The binder covers a patch of β-strands and neighbouring loops on the molecular chaperone Tir from Marinobacter. This surface is rich in aspartate and glutamate, interspersed with hydrophobic side chains and the occasional arginine. The binder is a nanobody that reaches it with its loops CDR1, CDR2 and CDR3.

Target sequence: MTKPFDTVKAYVETLSLHVDQEDTEEQMLVVSAEKQGIHRLVIDCEDDILVIEQYLLDIPSASRDQYRHLLKINRELVHGALCLDEAGTRLIFRDTLALANLDLNELEGSVNALSLMLTEHADDLIQLAQQEGDAA

Starting nanobody: QVKLEESGGGLVQAGRSLRLSCAASEHLSSFRRVGWFRQAPGKERESVAVIRLIAGSTSYADSVKGRFTISRDNAKKTLYLQMNSLKPEDTAVYYCAALDGLGGLPWSWGQGTQVTVSS

Modelled complex:
Amino acid sequence: MTKPFDTVKAYVETLSLHVDQEDTEEQMLVVSAEKQGIHRLVIDCEDDILVIEQYLLDIPSASRDQYRHLLKINRELVHGALCLDEAGTRLIFRDTLALANLDLNELEGSVNALSLMLTEHADDLIQLAQQEGDAA
Amino acid sequence: QVKLEESGGGLVQAGRSLRLSCAASEHLSSFRRVGWFRQAPGKERESVAVIRLIAGSTSYADSVKGRFTISRDNAKKTLYLQMNSLKPEDTAVYYCAALDGLGGLPWSWGQGTQVTVSS
């Protein structure tokens, strides 16, 4: 019987994601594929779920319309969602998958959803990040 | 950087109880994992009890199952370890730890609190 973490590692290799870090005890990987916008994506086996998360940018404040826009982007995502961290200051992509019978297509779908979102919405995200820099 | 401060350690007779506390500088929901680890003299640090905050589950080392209970109070940003039926083998420095893990950020550790269980 193959451990779910070993299956996930095999899928990461098949998808040609570079493993930046592995924590075998916590069953976590950090992976990258920079040309696809995948930068230090955390892949975290927690019991019966797989958590897939990438930090995107700091968002110390945003207008009501900017939050609305992020929610509209979420409607376009086939997998995963844009989220804020607990403090509400970091924008994160997160997806969760069931580990039972996880297949390659499911993990690939999450990675592709993130990559496509970044490709289509990079300018919107850059604009959000730049609002903090206007102190001068 | 999160600050973690343990308290409640001390000298205790075997069979008795202690409750450890850990005050965090951030809300506990900011992390993937929070937990208690311990290190006895001459041994490696080992996991005692860990909460997986996204899945909502808890794990315990086999040696403490049924005797120790991890819990938290989110409003107080505090993690607890209730240690019942203490044994001399539980003697160790106990560490509170929290894992953000986003982007591969490492565990943050408290300074530790000594628990000594006399026979």

Residues are numbered sequentially along each chain, not by an antibody scheme. Every structure and outcome here comes from computation, and none was measured at the bench. Each round starts from the best design so far and is compared with it.

## Round 1: R32Q and L105E

Problem: What happens when R32Q in CDR1 is paired with L105E in CDR3?

Solution: The pair is predicted to diminish binding sharply, so the starting design stays. Gln32 still rests against target Met28 but lacks arginine's salt bridges to Asp44 and Glu53. Leu105 only grazed target Arg90, Glu105 finds no stable partner, and nearby CDR3 contacts fall away. Both mutations make the binder more negative, which probably suits this acidic surface poorly, though their effects cannot be separated.

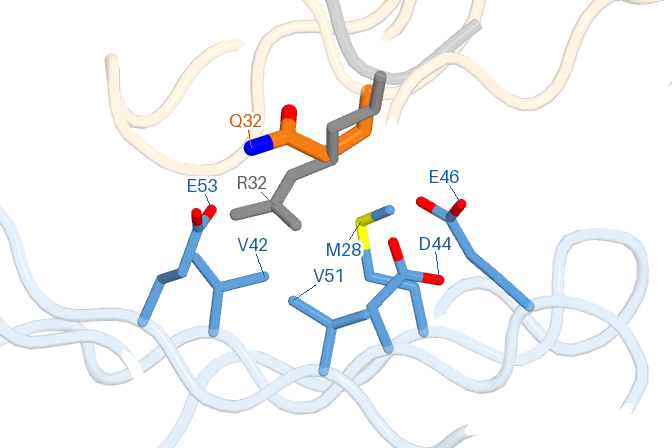
R32Q, with the old side chain in gray, the new one in orange, and target residues including Met28, Asp44 and Glu53 in blue. The close-ups each come from a single predicted structure, whose polar contacts are dashed; the text follows the consensus of the predictions, so the two can differ.

## Round 2: R32M

Problem: Can methionine, long but uncharged, stand in for arginine through R32M alone?

Solution: This mutation is expected to reduce affinity and is dropped. Met32 lies against target Met28, Val42 and Asp44, while binder Leu105 gains contacts with target Gln21, Met28 and Val30. In this design, the added packing apparently cannot repay the lost salt bridges.

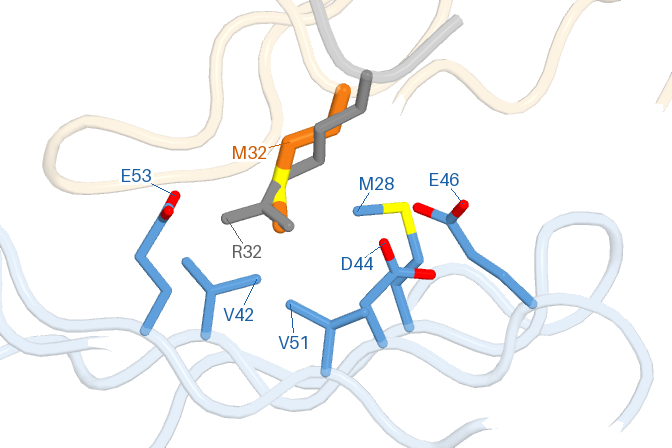
R32M among target Met28, Val42, Asp44 and Glu53.

## Round 3: S57N

Problem: How does S57N, a larger polar side chain in CDR2, fare?

Solution: Predicted binding hardly moves, and the mutation is not kept. Serine's hydrogen bond to target Asp47 gives way to simple packing, which suggests that this particular bond is replaceable.

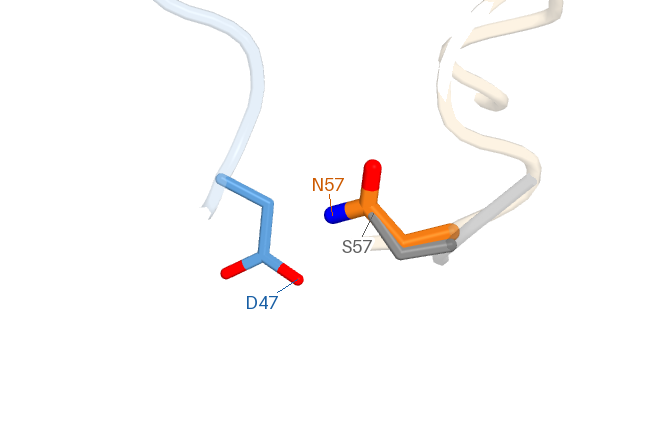
S57N beside target Asp47.

## Round 4: P106D

Problem: What does P106D, which swaps a rigid CDR3 proline for aspartate, do?

Solution: It is expected to enhance affinity and becomes part of the best design so far. Pro106 had no lasting contact, and Asp106 merely brushes target Gln21, so direct contacts do not explain the gain.

Elsewhere, binder Arg32 shifts its packing from target Met28 to Asp44, binder Arg33 picks up Met28, and binder Ser47 hydrogen-bonds to target Glu25. Binder Ala55 and Leu102 lose some packing. Removing proline may let the loop settle differently.

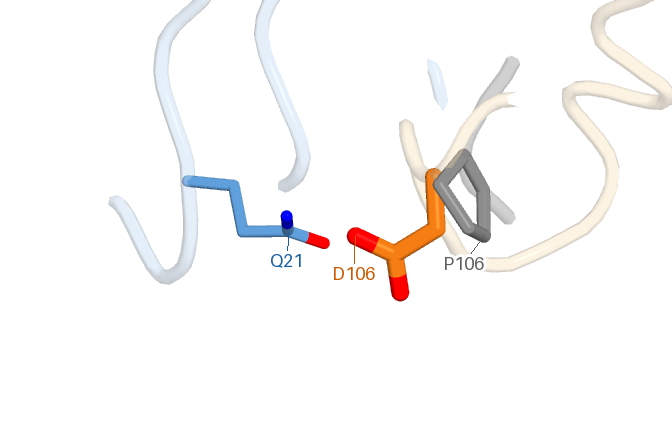
P106D near target Gln21.

## Round 5: S57G and D100M

Problem: What comes of combining S57G in CDR2 with D100M in CDR3?

Solution: Together they are predicted to boost binding, and both are carried forward with P106D. Gly57 hydrogen-bonds to target Asp47 through its backbone, replacing serine's bond. Met100 gives up aspartate's salt bridge to target Arg90 and makes no consistent contact. Binder Arg32 moves its packing from target Asp44 to Glu53, binder Ala55 regains target Ile49, and the bond from binder Ser47 disappears.

Glycine's flexibility may help, as may shedding a negative charge near an acidic target, but neither mutation is tested alone.

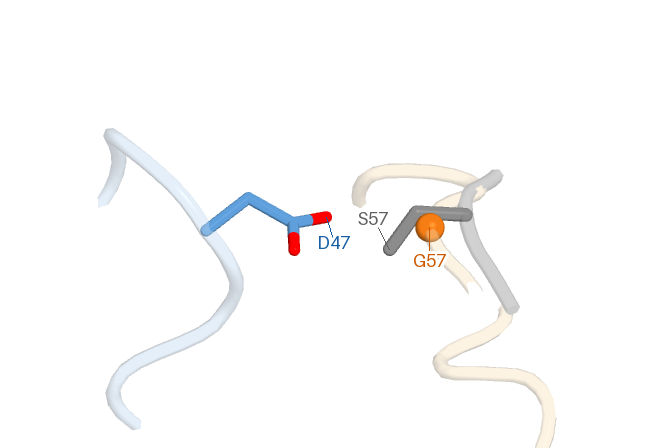
S57G next to target Asp47.

## Round 6: G104T

Problem: Does adding a branched side chain to CDR3 with G104T matter?

Solution: Affinity is expected to stay about level, so glycine remains. Both residues only skim target Gln21, Val30 and Arg40. There seems to be room for threonine but little for it to grip.

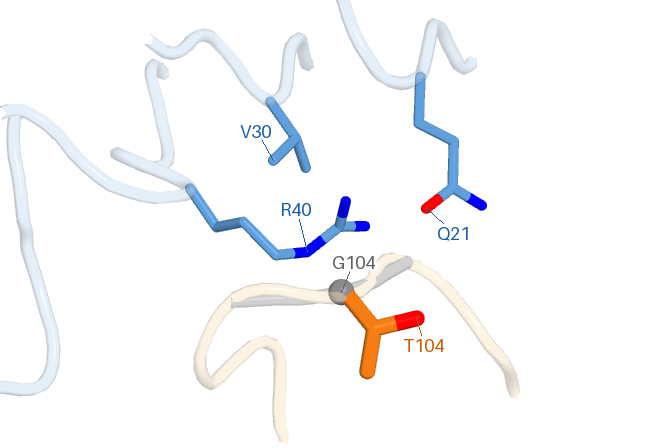
G104T with target Gln21, Val30 and Arg40.

## Round 7: S29N

Problem: What is the effect of trading a hydroxyl for an amide in CDR1 with S29N?

Solution: The prediction is essentially unchanged binding, and serine stays. Ser29 hydrogen-bonds to target Glu86, whereas Asn29 simply leans on it. An exposed hydrogen bond competes with water, which may be why losing it costs so little.

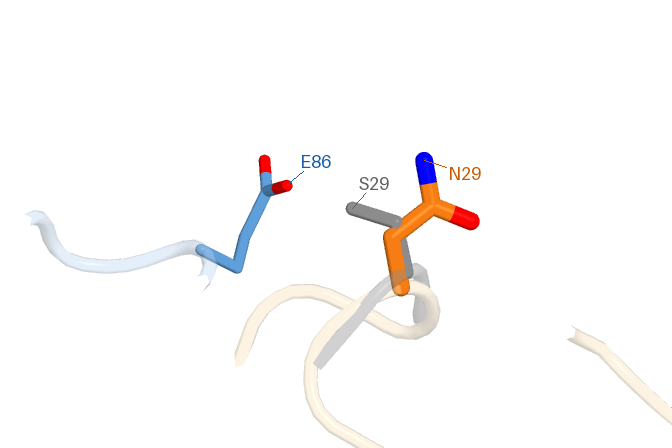
S29N beside target Glu86.

## Round 8: A55H

Problem: How does CDR2 respond when A55H replaces a small side chain with a ring?

Solution: Histidine is predicted to diminish binding and is set aside. It keeps alanine's backbone hydrogen bond to target Glu46 and adds a bond to Asp48, but no longer packs against Asp47. Its binder neighbour Ile54 loses both its backbone bond and its packing with target Glu46. The bulky ring probably nudges the loop out of place.

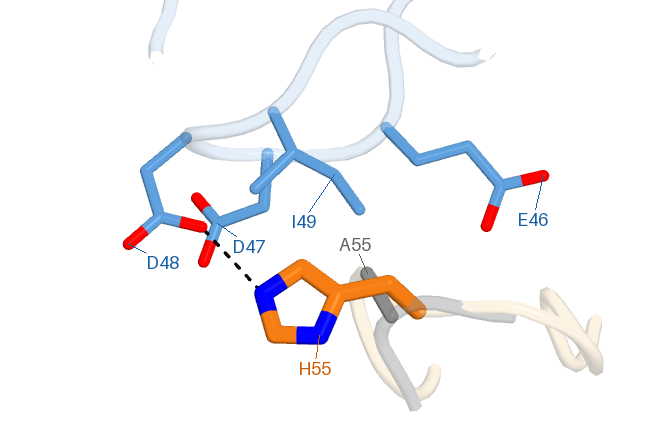
A55H with target Glu46, Asp47, Asp48 and Ile49.

## Round 9: R32M

Problem: What does R32M do now that P106D, S57G and D100M are present?

Solution: This time it is expected to leave affinity much the same, and Arg32 is retained. Methionine again forfeits the salt bridges to target Asp44 and Glu53, while nestling against Met28, Val42 and Glu53. The contacts do not clearly explain the difference from round 2, but the value of arginine here seems to depend on the rest of the binder.

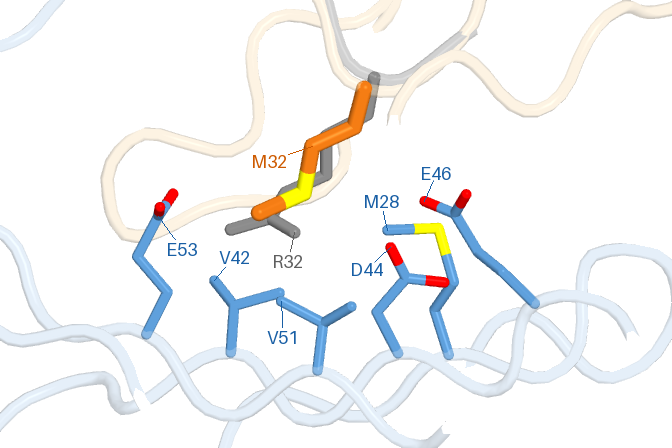
R32M surrounded by target Met28, Val42, Asp44 and Glu53.

## Round 10: S29R and G101P

Problem: Where do S29R in CDR1 and G101P in CDR3 take the design?

Solution: The combination is expected to reduce affinity, so neither is kept. Arg29 turns the hydrogen bond with target Glu86 into a salt bridge. Pro101, like glycine, scarcely reaches target Val42 and Glu53, and binder Arg32 stops packing against Glu53. Proline may restrict the loop unfavourably, although either mutation could be responsible.

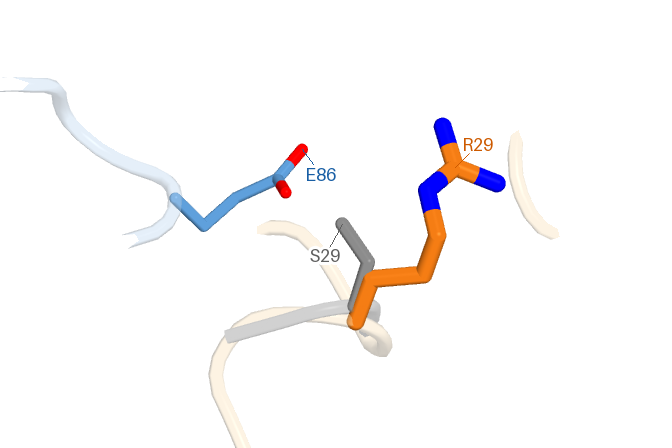
S29R near target Glu86.

## Round 11: A55T

Problem: What about a modest increase in size in CDR2, through A55T?

Solution: Binding is predicted to hold steady, and alanine stays. Thr55 preserves the contacts with target Glu46, Asp47 and Ile49 and adds a hydrogen bond to Asp47. Binder Gly57 loses its own bond to that aspartate, so the changes may cancel.

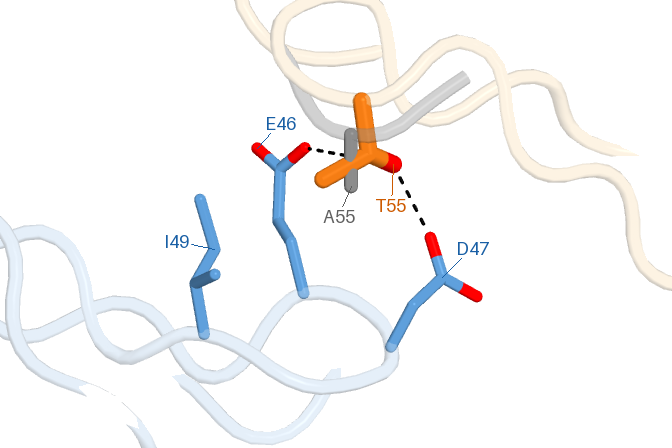
A55T against target Glu46, Asp47 and Ile49.

## Round 12: L99T

Problem: Does L99T, a shorter and more polar residue in CDR3, make a difference?

Solution: No appreciable change in affinity is expected, and leucine is retained. Leu99 touches target Met28, while Thr99 has no dependable contact. That packing appears dispensable, perhaps because binder Arg33 and Leu105 also cover the methionine.

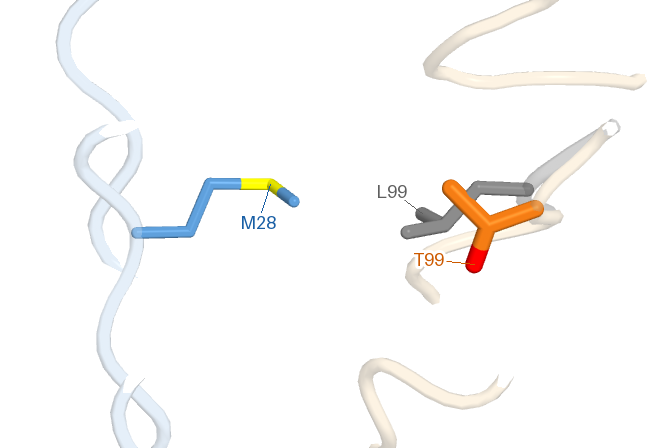
L99T near target Met28.

## Round 13: R33D

Problem: What follows from reversing a charge in CDR1 with R33D?

Solution: The reversal is predicted to diminish binding severely and is discarded. Arg33 forms salt bridges with target Glu26, Asp44 and Glu46, hydrogen-bonds to the Glu26 backbone, and lies against Met28 and Glu46. With Asp33, the nanobody cannot be placed reliably, so its new contacts are unknown. A carboxylate would probably be repelled by the acidic cluster that holds arginine.

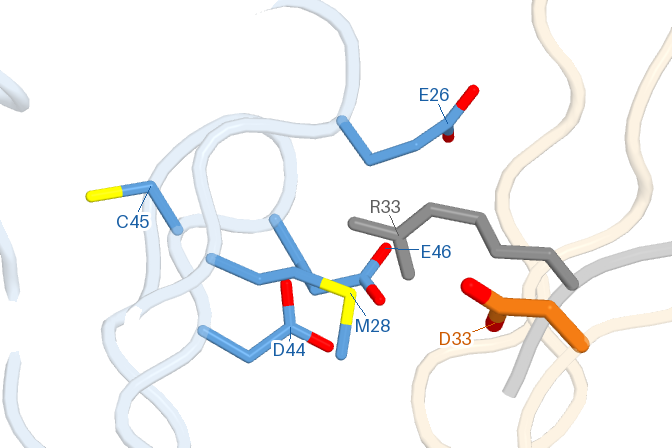
R33D with target Glu26, Met28, Asp44 and Glu46.

## Round 14: L102I

Problem: Is CDR3 sensitive to the shift in side-chain branching brought by L102I?

Solution: Expected affinity is about the same, so leucine stays. Ile102 still meets target Tyr55 and Arg90 but not Ile92, and binder His27 parts from target Glu86. This patch seems to accept either hydrophobic shape.

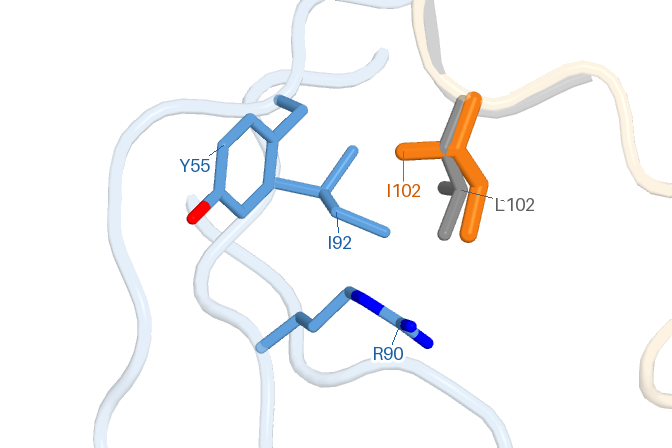
L102I among target Tyr55, Arg90 and Ile92.

## Round 15: S29N and A55T

Problem: How do S29N and A55T behave when made together?

Solution: The pair is predicted to neither boost nor diminish binding, and is not adopted. Asn29 again exchanges a hydrogen bond to target Glu86 for packing. Thr55 adds hydrogen bonds to target Glu46 and Asp47, while binder Gly57 loses its bond to Asp47 and binder His27 leaves Glu86. The polar contacts seem to be rearranged without net benefit.

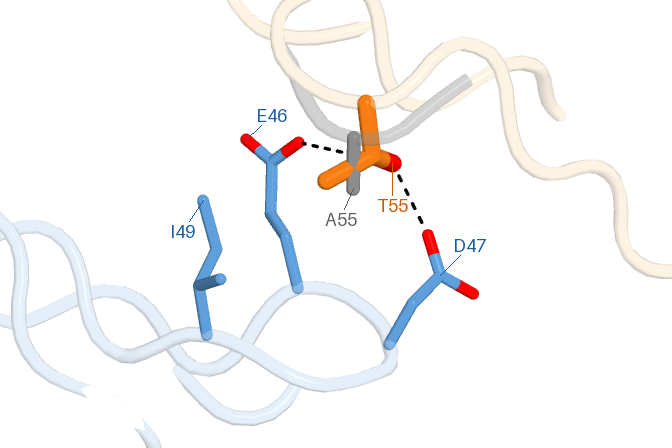
A55T alongside target Glu46, Asp47 and Ile49.

## Round 16: L105P

Problem: What happens when L105P puts a proline into CDR3?

Solution: Proline is expected to reduce affinity, and leucine remains. In the best design so far, Leu105 makes a backbone hydrogen bond to target Gln21 and fits against Gln21, Glu22, Met28 and Val30. Pro105 touches target Gln21, Asp23 and Met28 but lacks that bond, and binder Arg33 and Leu99 both come away from Met28. Proline's constrained backbone and missing amide hydrogen are plausible causes.

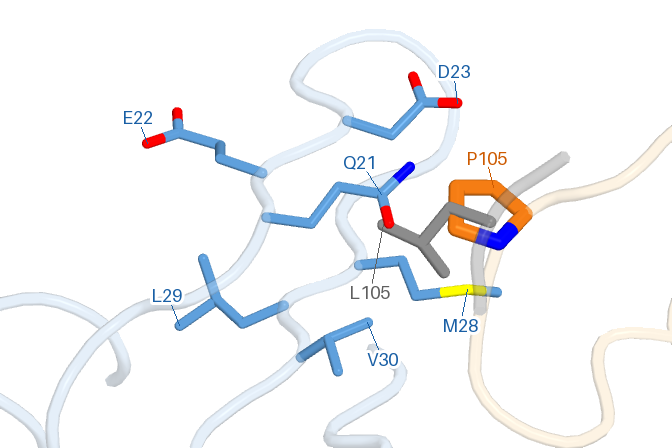
L105P with target Gln21, Glu22, Asp23, Met28 and Val30.

## What this target wants

The best design overall carries S57G, D100M and P106D. Together they are expected to enhance affinity over the starting nanobody, and the interface is modelled with confidence.

Final nanobody: QVKLEESGGGLVQAGRSLRLSCAASEHLSSFRRVGWFRQAPGKERESVAVIRLIAGGTSYADSVKGRFTISRDNAKKTLYLQMNSLKPEDTAVYYCAALMGLGGLDWSWGQGTQVTVSS

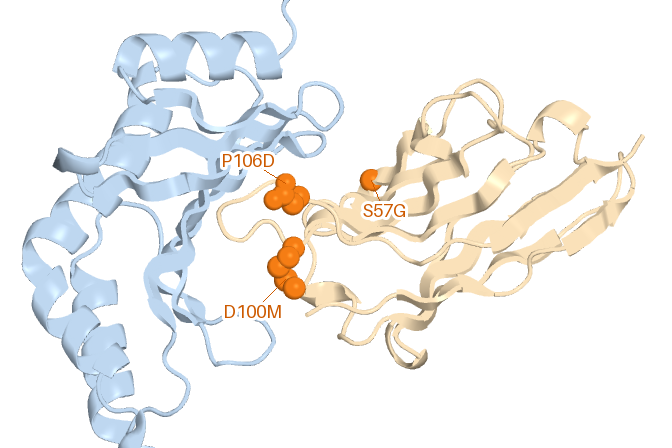
The whole final complex, with the target in pale blue, the binder in pale orange, and side chains that differ from the start as orange spheres.

Above all, the predictions favor positive charge in CDR1 facing the target's acidic cluster. Binder Arg33 appears to be the anchor, engaging target Glu26, Asp44 and Glu46. Arginine is also the safer choice at binder position 32, opposite target Asp44 and Glu53, although methionine matches it in the improved design.

In CDR2, they favor backbone hydrogen bonds from binder Ile54, Ala55 and Gly57 to target Glu46 and Asp47, beside a salt bridge from binder Arg52, which is never varied. Position 55 suits a small residue such as alanine or threonine. In CDR3, they favor leucine over proline at 105, accept leucine or isoleucine at 102, and prefer aspartate to proline at 106. Gly57 and Met100 are supported only as a pair, while S29N, L99T and G104T make little difference.

The changes predicted to weaken binding, and so best avoided, are aspartate at binder position 33, bulky histidine at 55, proline at 105, and the pairs R32Q with L105E and S29R with G101P. A new hydrogen bond or salt bridge does not guarantee a predicted gain, so it pays to check what the neighbouring residues give up.